# Replacements in a minibinder against a short chain dehydrogenase

The target is a short chain dehydrogenase, with this sequence: MIRPDAPGELDARGQLDAWAVNVVGALTAAAHVAPGMAARGRGTILVTGGMPEPKPEYVSLSLGKAGVRTLVGLLHGTYGAAGVHVASVTVPGAVAPGGENDPDEIAAHY

The starting binder: MEKELISSDGLWMIKLEYLKKLGAYELTFFVKRNGRYVNISEELMPGNYADIKVYVETDEEAEEIARVVLAALVQL

All structures and binding outcomes here are computed predictions rather than measurements.

## I52M+V54I

Does I52M+V54I weaken or strengthen the binder's predicted grip on the target?

Neither, it is essentially unchanged. On the binder's fifth strand, Met52 stays against target Asn22 but trades Lys65 and Val68 for Val47. Ile54 only grazes target Ala26, where Val54 packs. The template, meaning the best design so far, remains the starting binder.

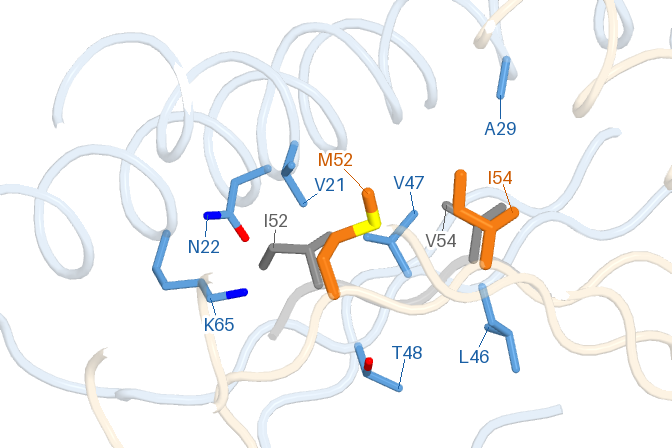
I52M+V54I, with old side chains in gray, new ones in orange, and target residues including Asn22, Val47 and Lys65 in blue. Dashes in these pictures mark polar contacts in a single prediction; some don't hold up in repeat predictions, and the text doesn't count them.

## Y49P

If Y49P is introduced, does predicted binding go down?

No, it holds steady. In this binder loop, tyrosine rests on target Val91 and Pro92, while proline meets Val91, Gly93 and Val95. The aromatic ring appears dispensable, and the template stays.

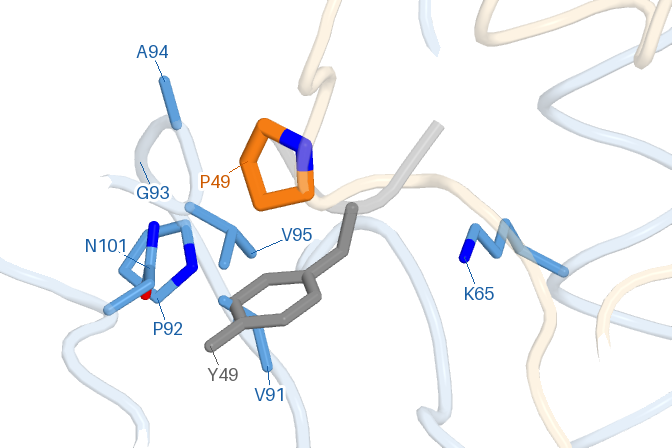
Y49P near target Val91, Pro92, Gly93 and Val95.

## S41D

Weaker or stronger: the binder with S41D?

Neither, as modelled. In the binder's first helix, Asp41 keeps serine's hydrogen bond to target Asn22, touches Leu61 and forms a salt bridge with Lys65. Binder Asp51 and Lys53 lose backbone hydrogen bonds, which may offset the gain. The replacement is not kept.

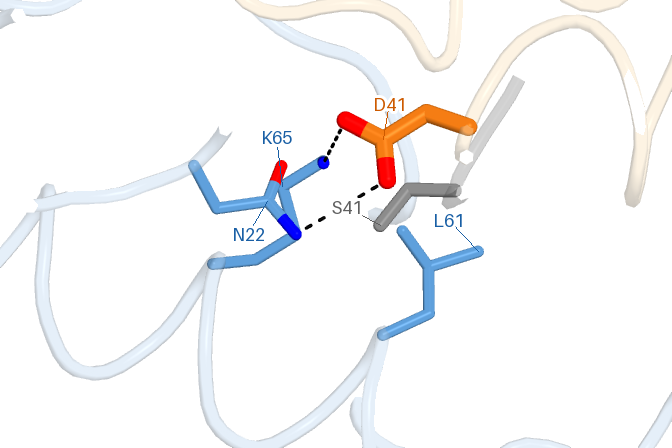
S41D with target Asn22, Leu61 and Lys65.

## Y49E

True or false: Y49E would cost the binder some of its binding.

False; binding is predicted to be retained. Glutamate gives up the loop tyrosine's contacts with target Val91 and Pro92 and finds no lasting partner, again suggesting that the ring contributes little. The template is unchanged.

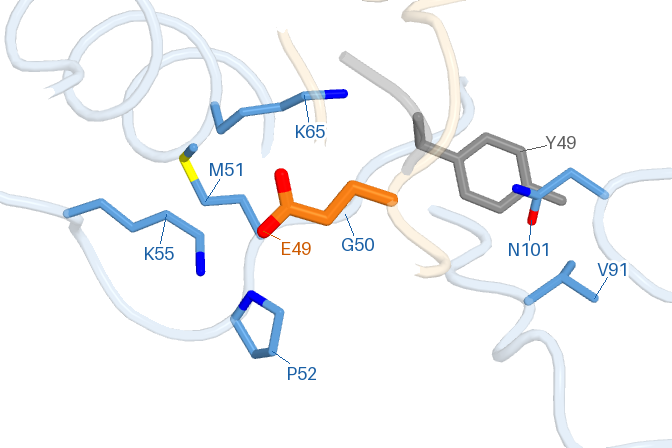
Y49E with target Met51, Lys55, Lys65 and Val91.

## K21R

Is K21R likely to make the binder stickier toward the target?

No, predicted binding is about the same. Lysine and arginine both offer a positive charge from this binder loop, and either forms a salt bridge with target Asp104. The template keeps lysine.

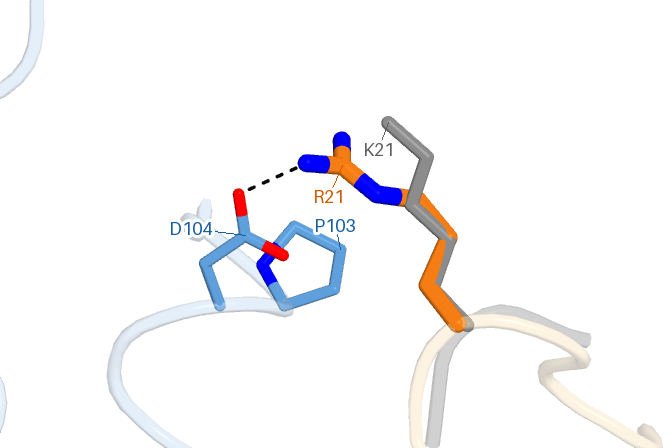
K21R beside target Pro103 and Asp104.

## G47Y+I52Y

Does G47Y+I52Y loosen or tighten the predicted grip?

It loosens it, and the pair is dropped. In the template, binder Gly47 skims the target loop from Gly93 to Val95, and binder Ile52 lies against target Asn22, Lys65 and Val68. The variant cannot be placed reliably on the target. Crowding by the bulky rings is plausible, but neither replacement can be singled out.

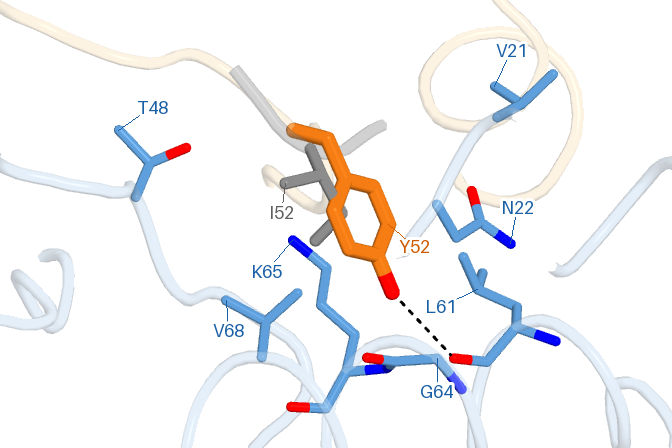
I52Y among target Asn22, Leu61, Lys65 and Val68.

## I65T

If I65T is introduced, does predicted binding fall?

No, it goes up. In the binder's second helix, Thr65 keeps isoleucine's contacts with target Ala29 and Val33 and adds His32. Binder Phe29 also reaches target Ala26, although binder Glu64 loses its hydrogen bond to His32. A smaller, more polar side chain may let the helices settle together better. This variant becomes the template.

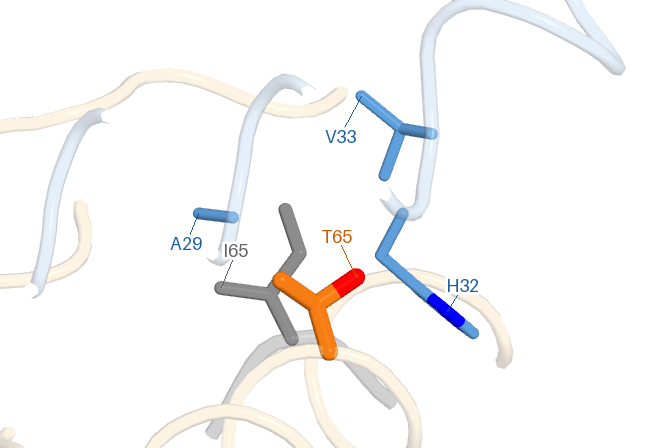
I65T facing target Ala29, His32 and Val33.

## V68E

Weaker or stronger: the binder with V68E?

Far weaker, by prediction. Binder Val68, a turn further along the second helix, sits against target His32. With glutamate, no dependable arrangement of the complex emerges, so the new contacts are unknown. Pushing a charge between packed helices is a possible cause. Valine stays.

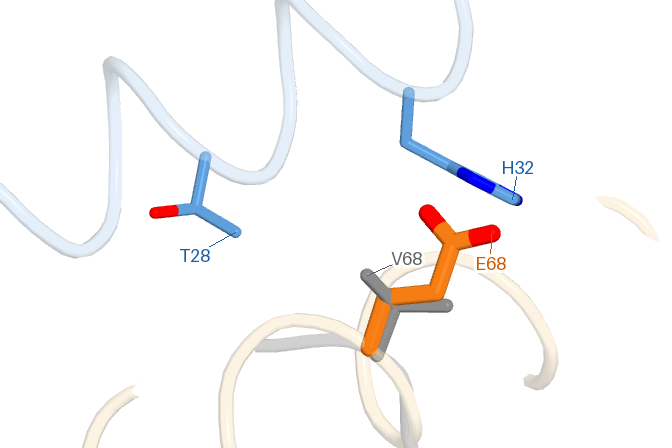
V68E, laid onto the earlier design's pose, with target Thr28 and His32.

## E43Y

True or false: E43Y would cost the binder some of its binding.

True, binding is predicted to fall. Glu43, in the binder's first helix, leans on target Ile2, whereas tyrosine only brushes Arg3. Binder Phe29 and Val31 also lose contact with target Ala26 and Val21 respectively, so the cost may be partly indirect. The replacement is discarded.

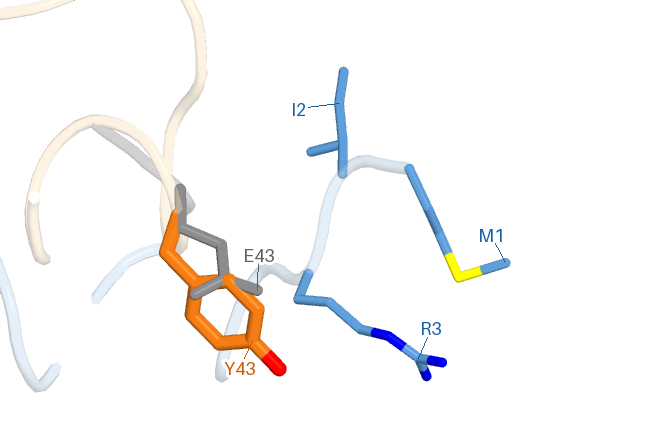
E43Y near target Met1, Ile2 and Arg3.

## S41K

Is S41K likely to make the binder stickier?

No, the expected binding is unchanged. Lysine gives up the first-helix serine's hydrogen bond to target Asn22 and scarcely reaches Met1 and Glu100, while binder Ile40 picks up contact with Asn22. With either charge tolerated, position 41 seems permissive. Serine is retained.

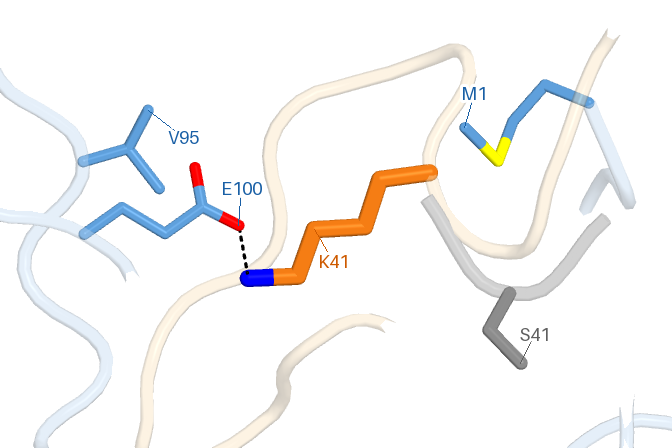
S41K, with the old binder laid onto the new pose, near target Met1, Val95 and Glu100.

## Y55N

Does Y55N weaken or strengthen the predicted grip?

It strengthens it greatly. Binder Tyr55, just past the fifth strand, pairs its backbone with target Leu46 and packs against Leu46 and Ile106. Asn55 pairs with target Thr44 instead, adds a hydrogen bond to that residue's backbone, and nestles against Gly43 and Thr44.

The binder shifts on the target. Its Ile52 leaves target Asn22 and now sits among the nonpolar Ala26, Ala29, Ala30, Ile45 and Val47. A reasonable inference is that a small side chain able to bond to backbone favors a better alignment of the two strands. The new template carries I65T+Y55N.

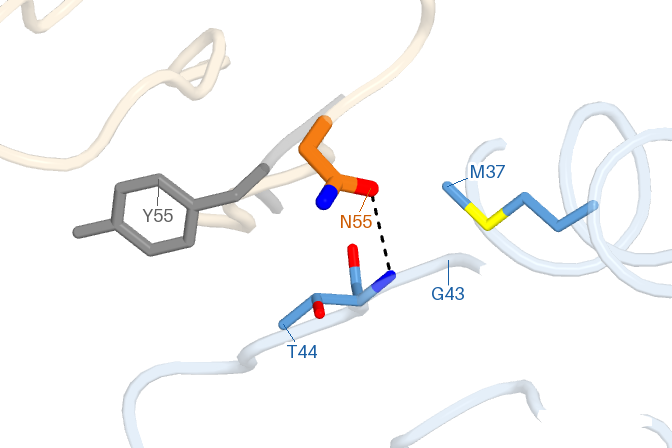
Y55N, with the old binder laid onto the new pose, beside target Met37, Gly43 and Thr44.

## E64H

If E64H is introduced, does predicted binding go down?

No, it holds steady. Glu64, in the binder's second helix, rests on target His32, which the new histidine hardly touches. This particular contact seems to matter little, and the template stands.

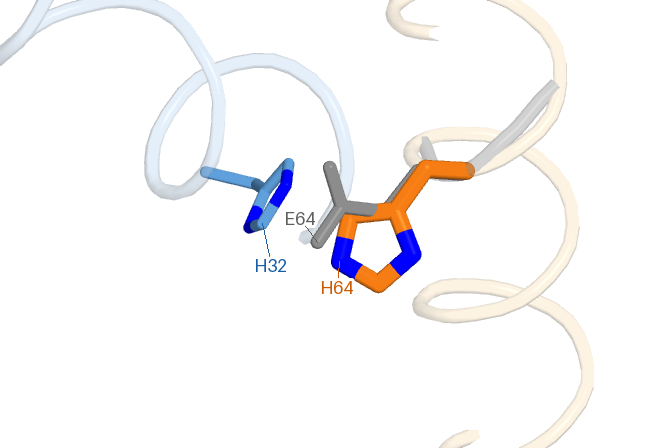
E64H opposite target His32.

## L44Y+P46D

Weaker or stronger: the binder with L44Y+P46D?

Neither, in the prediction. In the binder's first helix, Tyr44 packs against target Ile2, which leucine only grazes. In the following loop, Asp46 loses proline's contact with Ile2 and just skims target Ala96. The effects may cancel, and neither replacement is carried forward.

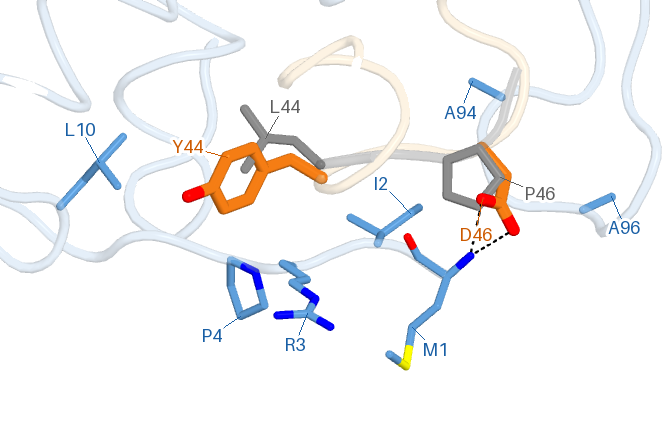
L44Y+P46D with target Ile2, Arg3, Pro4 and Ala96.

## F29V+E43M

True or false: F29V+E43M would cost the binder some of its binding.

True, predicted binding drops. Phe29, on the binder's third strand, covers target Val21, Gly25 and Ala26, but valine reaches only Val21. Binder position 43 makes only glancing contact before and after. Losing the ring over the target helix's small residues is a plausible cause, though this trial does not isolate it. The template stays.

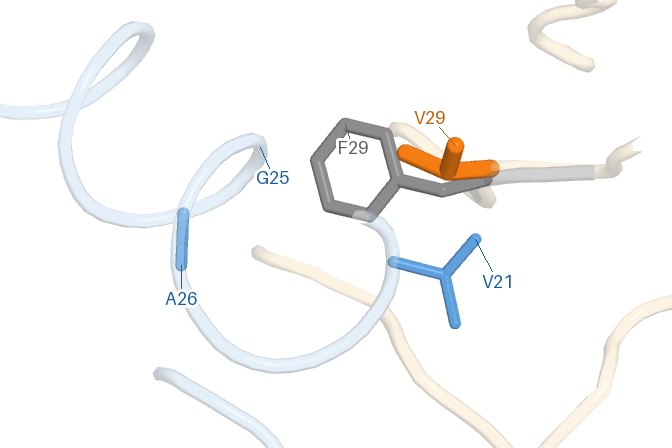
F29V over target Val21, Gly25 and Ala26.

## L44P

Is L44P likely to make the binder stickier toward the target?

No, modelled binding stays level. Binder Leu44 lies loosely near target Ile2, Tyr58 and Leu61, and proline has no stable contact. Proline often disturbs helices, and first-helix neighbors Ile40 and Ser41 do lose contacts, but a new hydrogen bond from binder Asp51 to the backbone of target Thr48 may compensate. Leucine is kept.

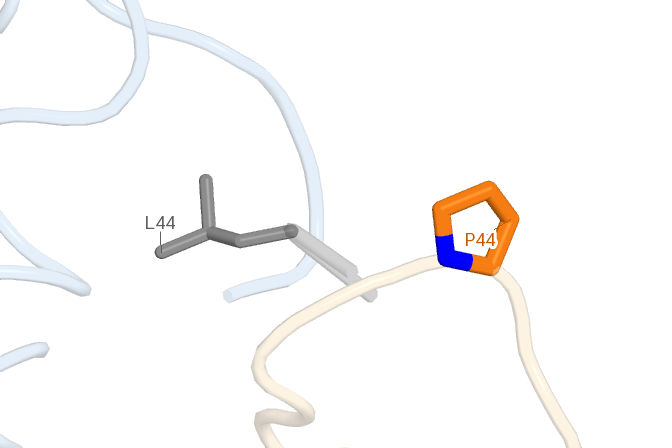
L44P, with the old binder laid onto the new pose and no target residue close enough to draw.

## I40P+I52R

Does I40P+I52R loosen or tighten the predicted grip?

It loosens it greatly. In the binder's first helix, Pro40 keeps isoleucine's contact with target Val21 but loses Asp17 and Ala18. Binder Arg52 leaves the nonpolar patch around target Ala29 and Ile45, merely brushing residues such as Val47 and Ile106, and the binder shifts. A charge probably suits that patch poorly, and proline may strain the helix, but their shares cannot be separated. Both are dropped.

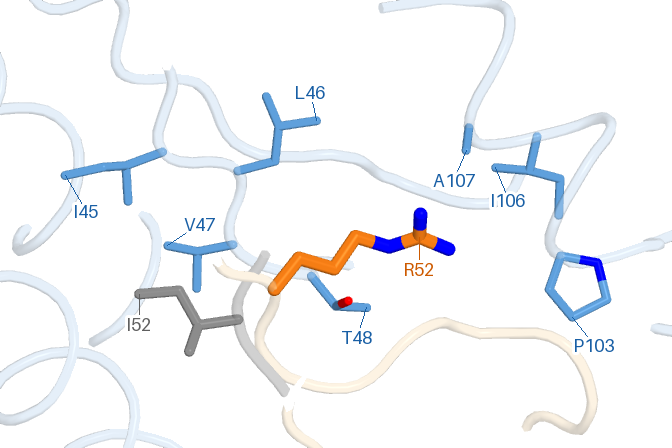
I52R with target Ile45, Leu46, Val47, Thr48 and Ile106.

## E57D

If E57D is introduced, does predicted binding fall?

No, it holds steady. The shorter aspartate in this binder loop no longer packs against target Arg40, yet keeps the salt bridges to Arg40 and Arg42. Either acid appears able to serve this basic patch. The template keeps glutamate.

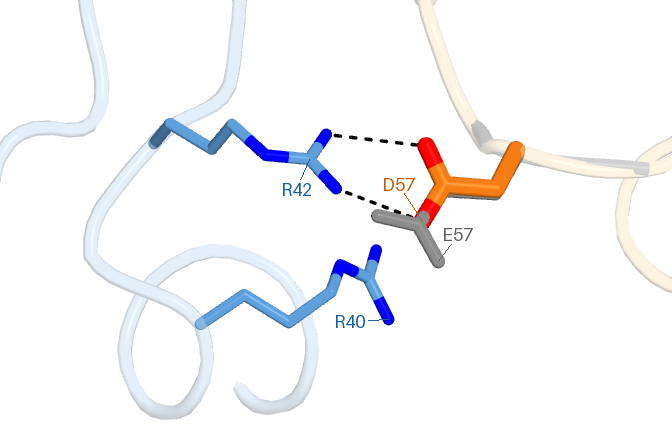
E57D beside target Arg40 and Arg42.

## I40A

Weaker or stronger: the binder with I40A?

Neither, as computed, so the template stands. Binder Ile40 lies against target Asp17, Ala18 and Val21, whereas alanine barely reaches that helix. This suggests that the large loss with I40P+I52R comes from the arginine, the proline's backbone constraint or both, rather than from removing the bulk at position 40.

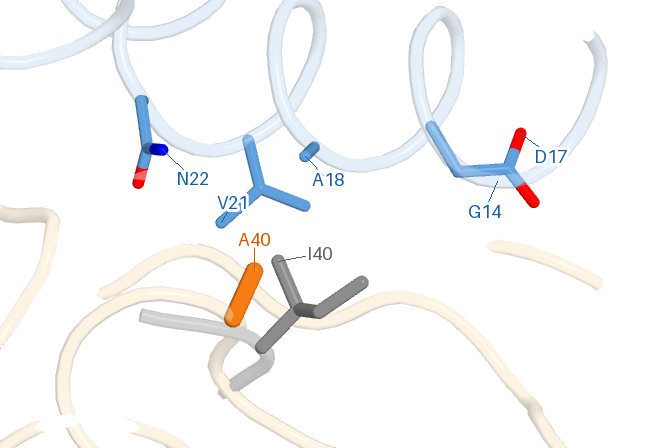
I40A facing target Asp17, Ala18, Val21 and Asn22.

## Y49P+L76Q

True or false: Y49P+L76Q would cost the binder some of its binding.

False; it is predicted to gain binding. Binder Pro49 keeps the loop's backbone hydrogen bond to target Lys65 and adds packing against Thr48. At the binder's tail, Gln76 only grazes target Ala20, where leucine packs. Proline may steady the loop, and glutamine may suit an exposed chain end. Y49P alone is neutral on the starting template, before the shift, so neither replacement can take the credit. Both are kept.

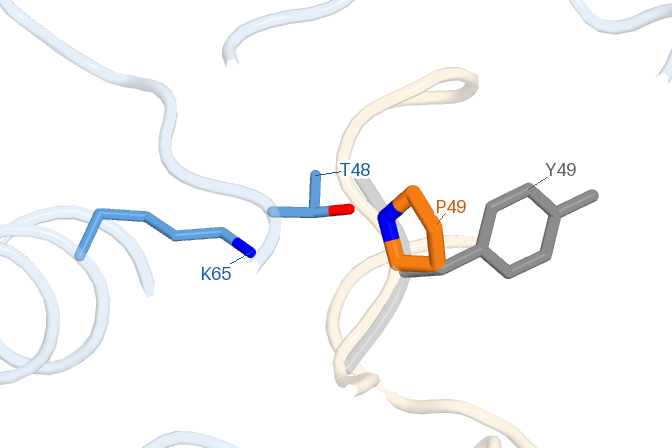
Y49P with target Thr48 and Lys65.

## I65T+Y55N+Y49P+L76Q

The best design overall carries these four replacements and ranks far above the start in predicted binding. Its sequence is: MEKELISSDGLWMIKLEYLKKLGAYELTFFVKRNGRYVNISEELMPGNPADIKVNVETDEEAEETARVVLAALVQQ

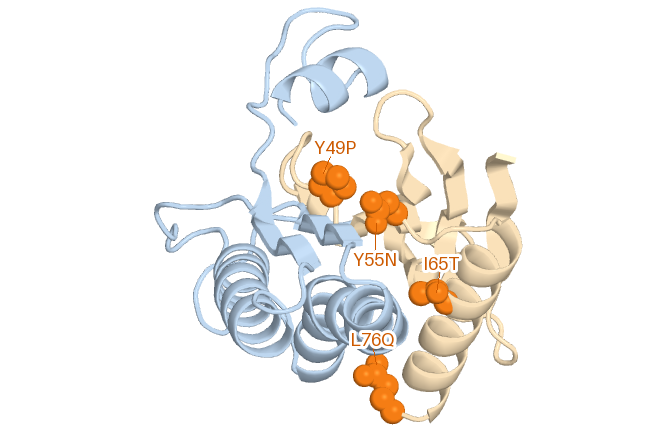
The whole final complex, with the target in pale blue, the binder in pale orange and the side chains that differ from the start as orange spheres.

## What this target wants from a binder

The predictions favor a binder strand paired with the edge of the target's sheet, with binder Lys53 opposite target Leu46 and binder Asn55 opposite target Thr44. At position 55, compact, hydrogen-bonding asparagine does far better than tyrosine. Nearby, the favored design sets nonpolar Ile52 between the target's helix and strand, and an acid at position 57 beside target Arg40 and Arg42.

They also favor close, mostly nonpolar cover of the target helix from Asp17 to Val33. The binder supplies aromatic Trp12 and Phe29, small Thr65, and aliphatic Val68, Val69 and Leu73, with its Arg33 pairing with target Asp17. Binder Pro49 and Gln76 are favored as a pair, while positions 41, 44 and 64 tolerate the replacements tried.

The predictions disfavor glutamate at binder position 68 and tyrosine at 43. Tyrosine or arginine at 52, valine at 29, proline at 40, methionine at 43 and tyrosine at 47 also call for caution, though the evidence against each comes only from paired replacements.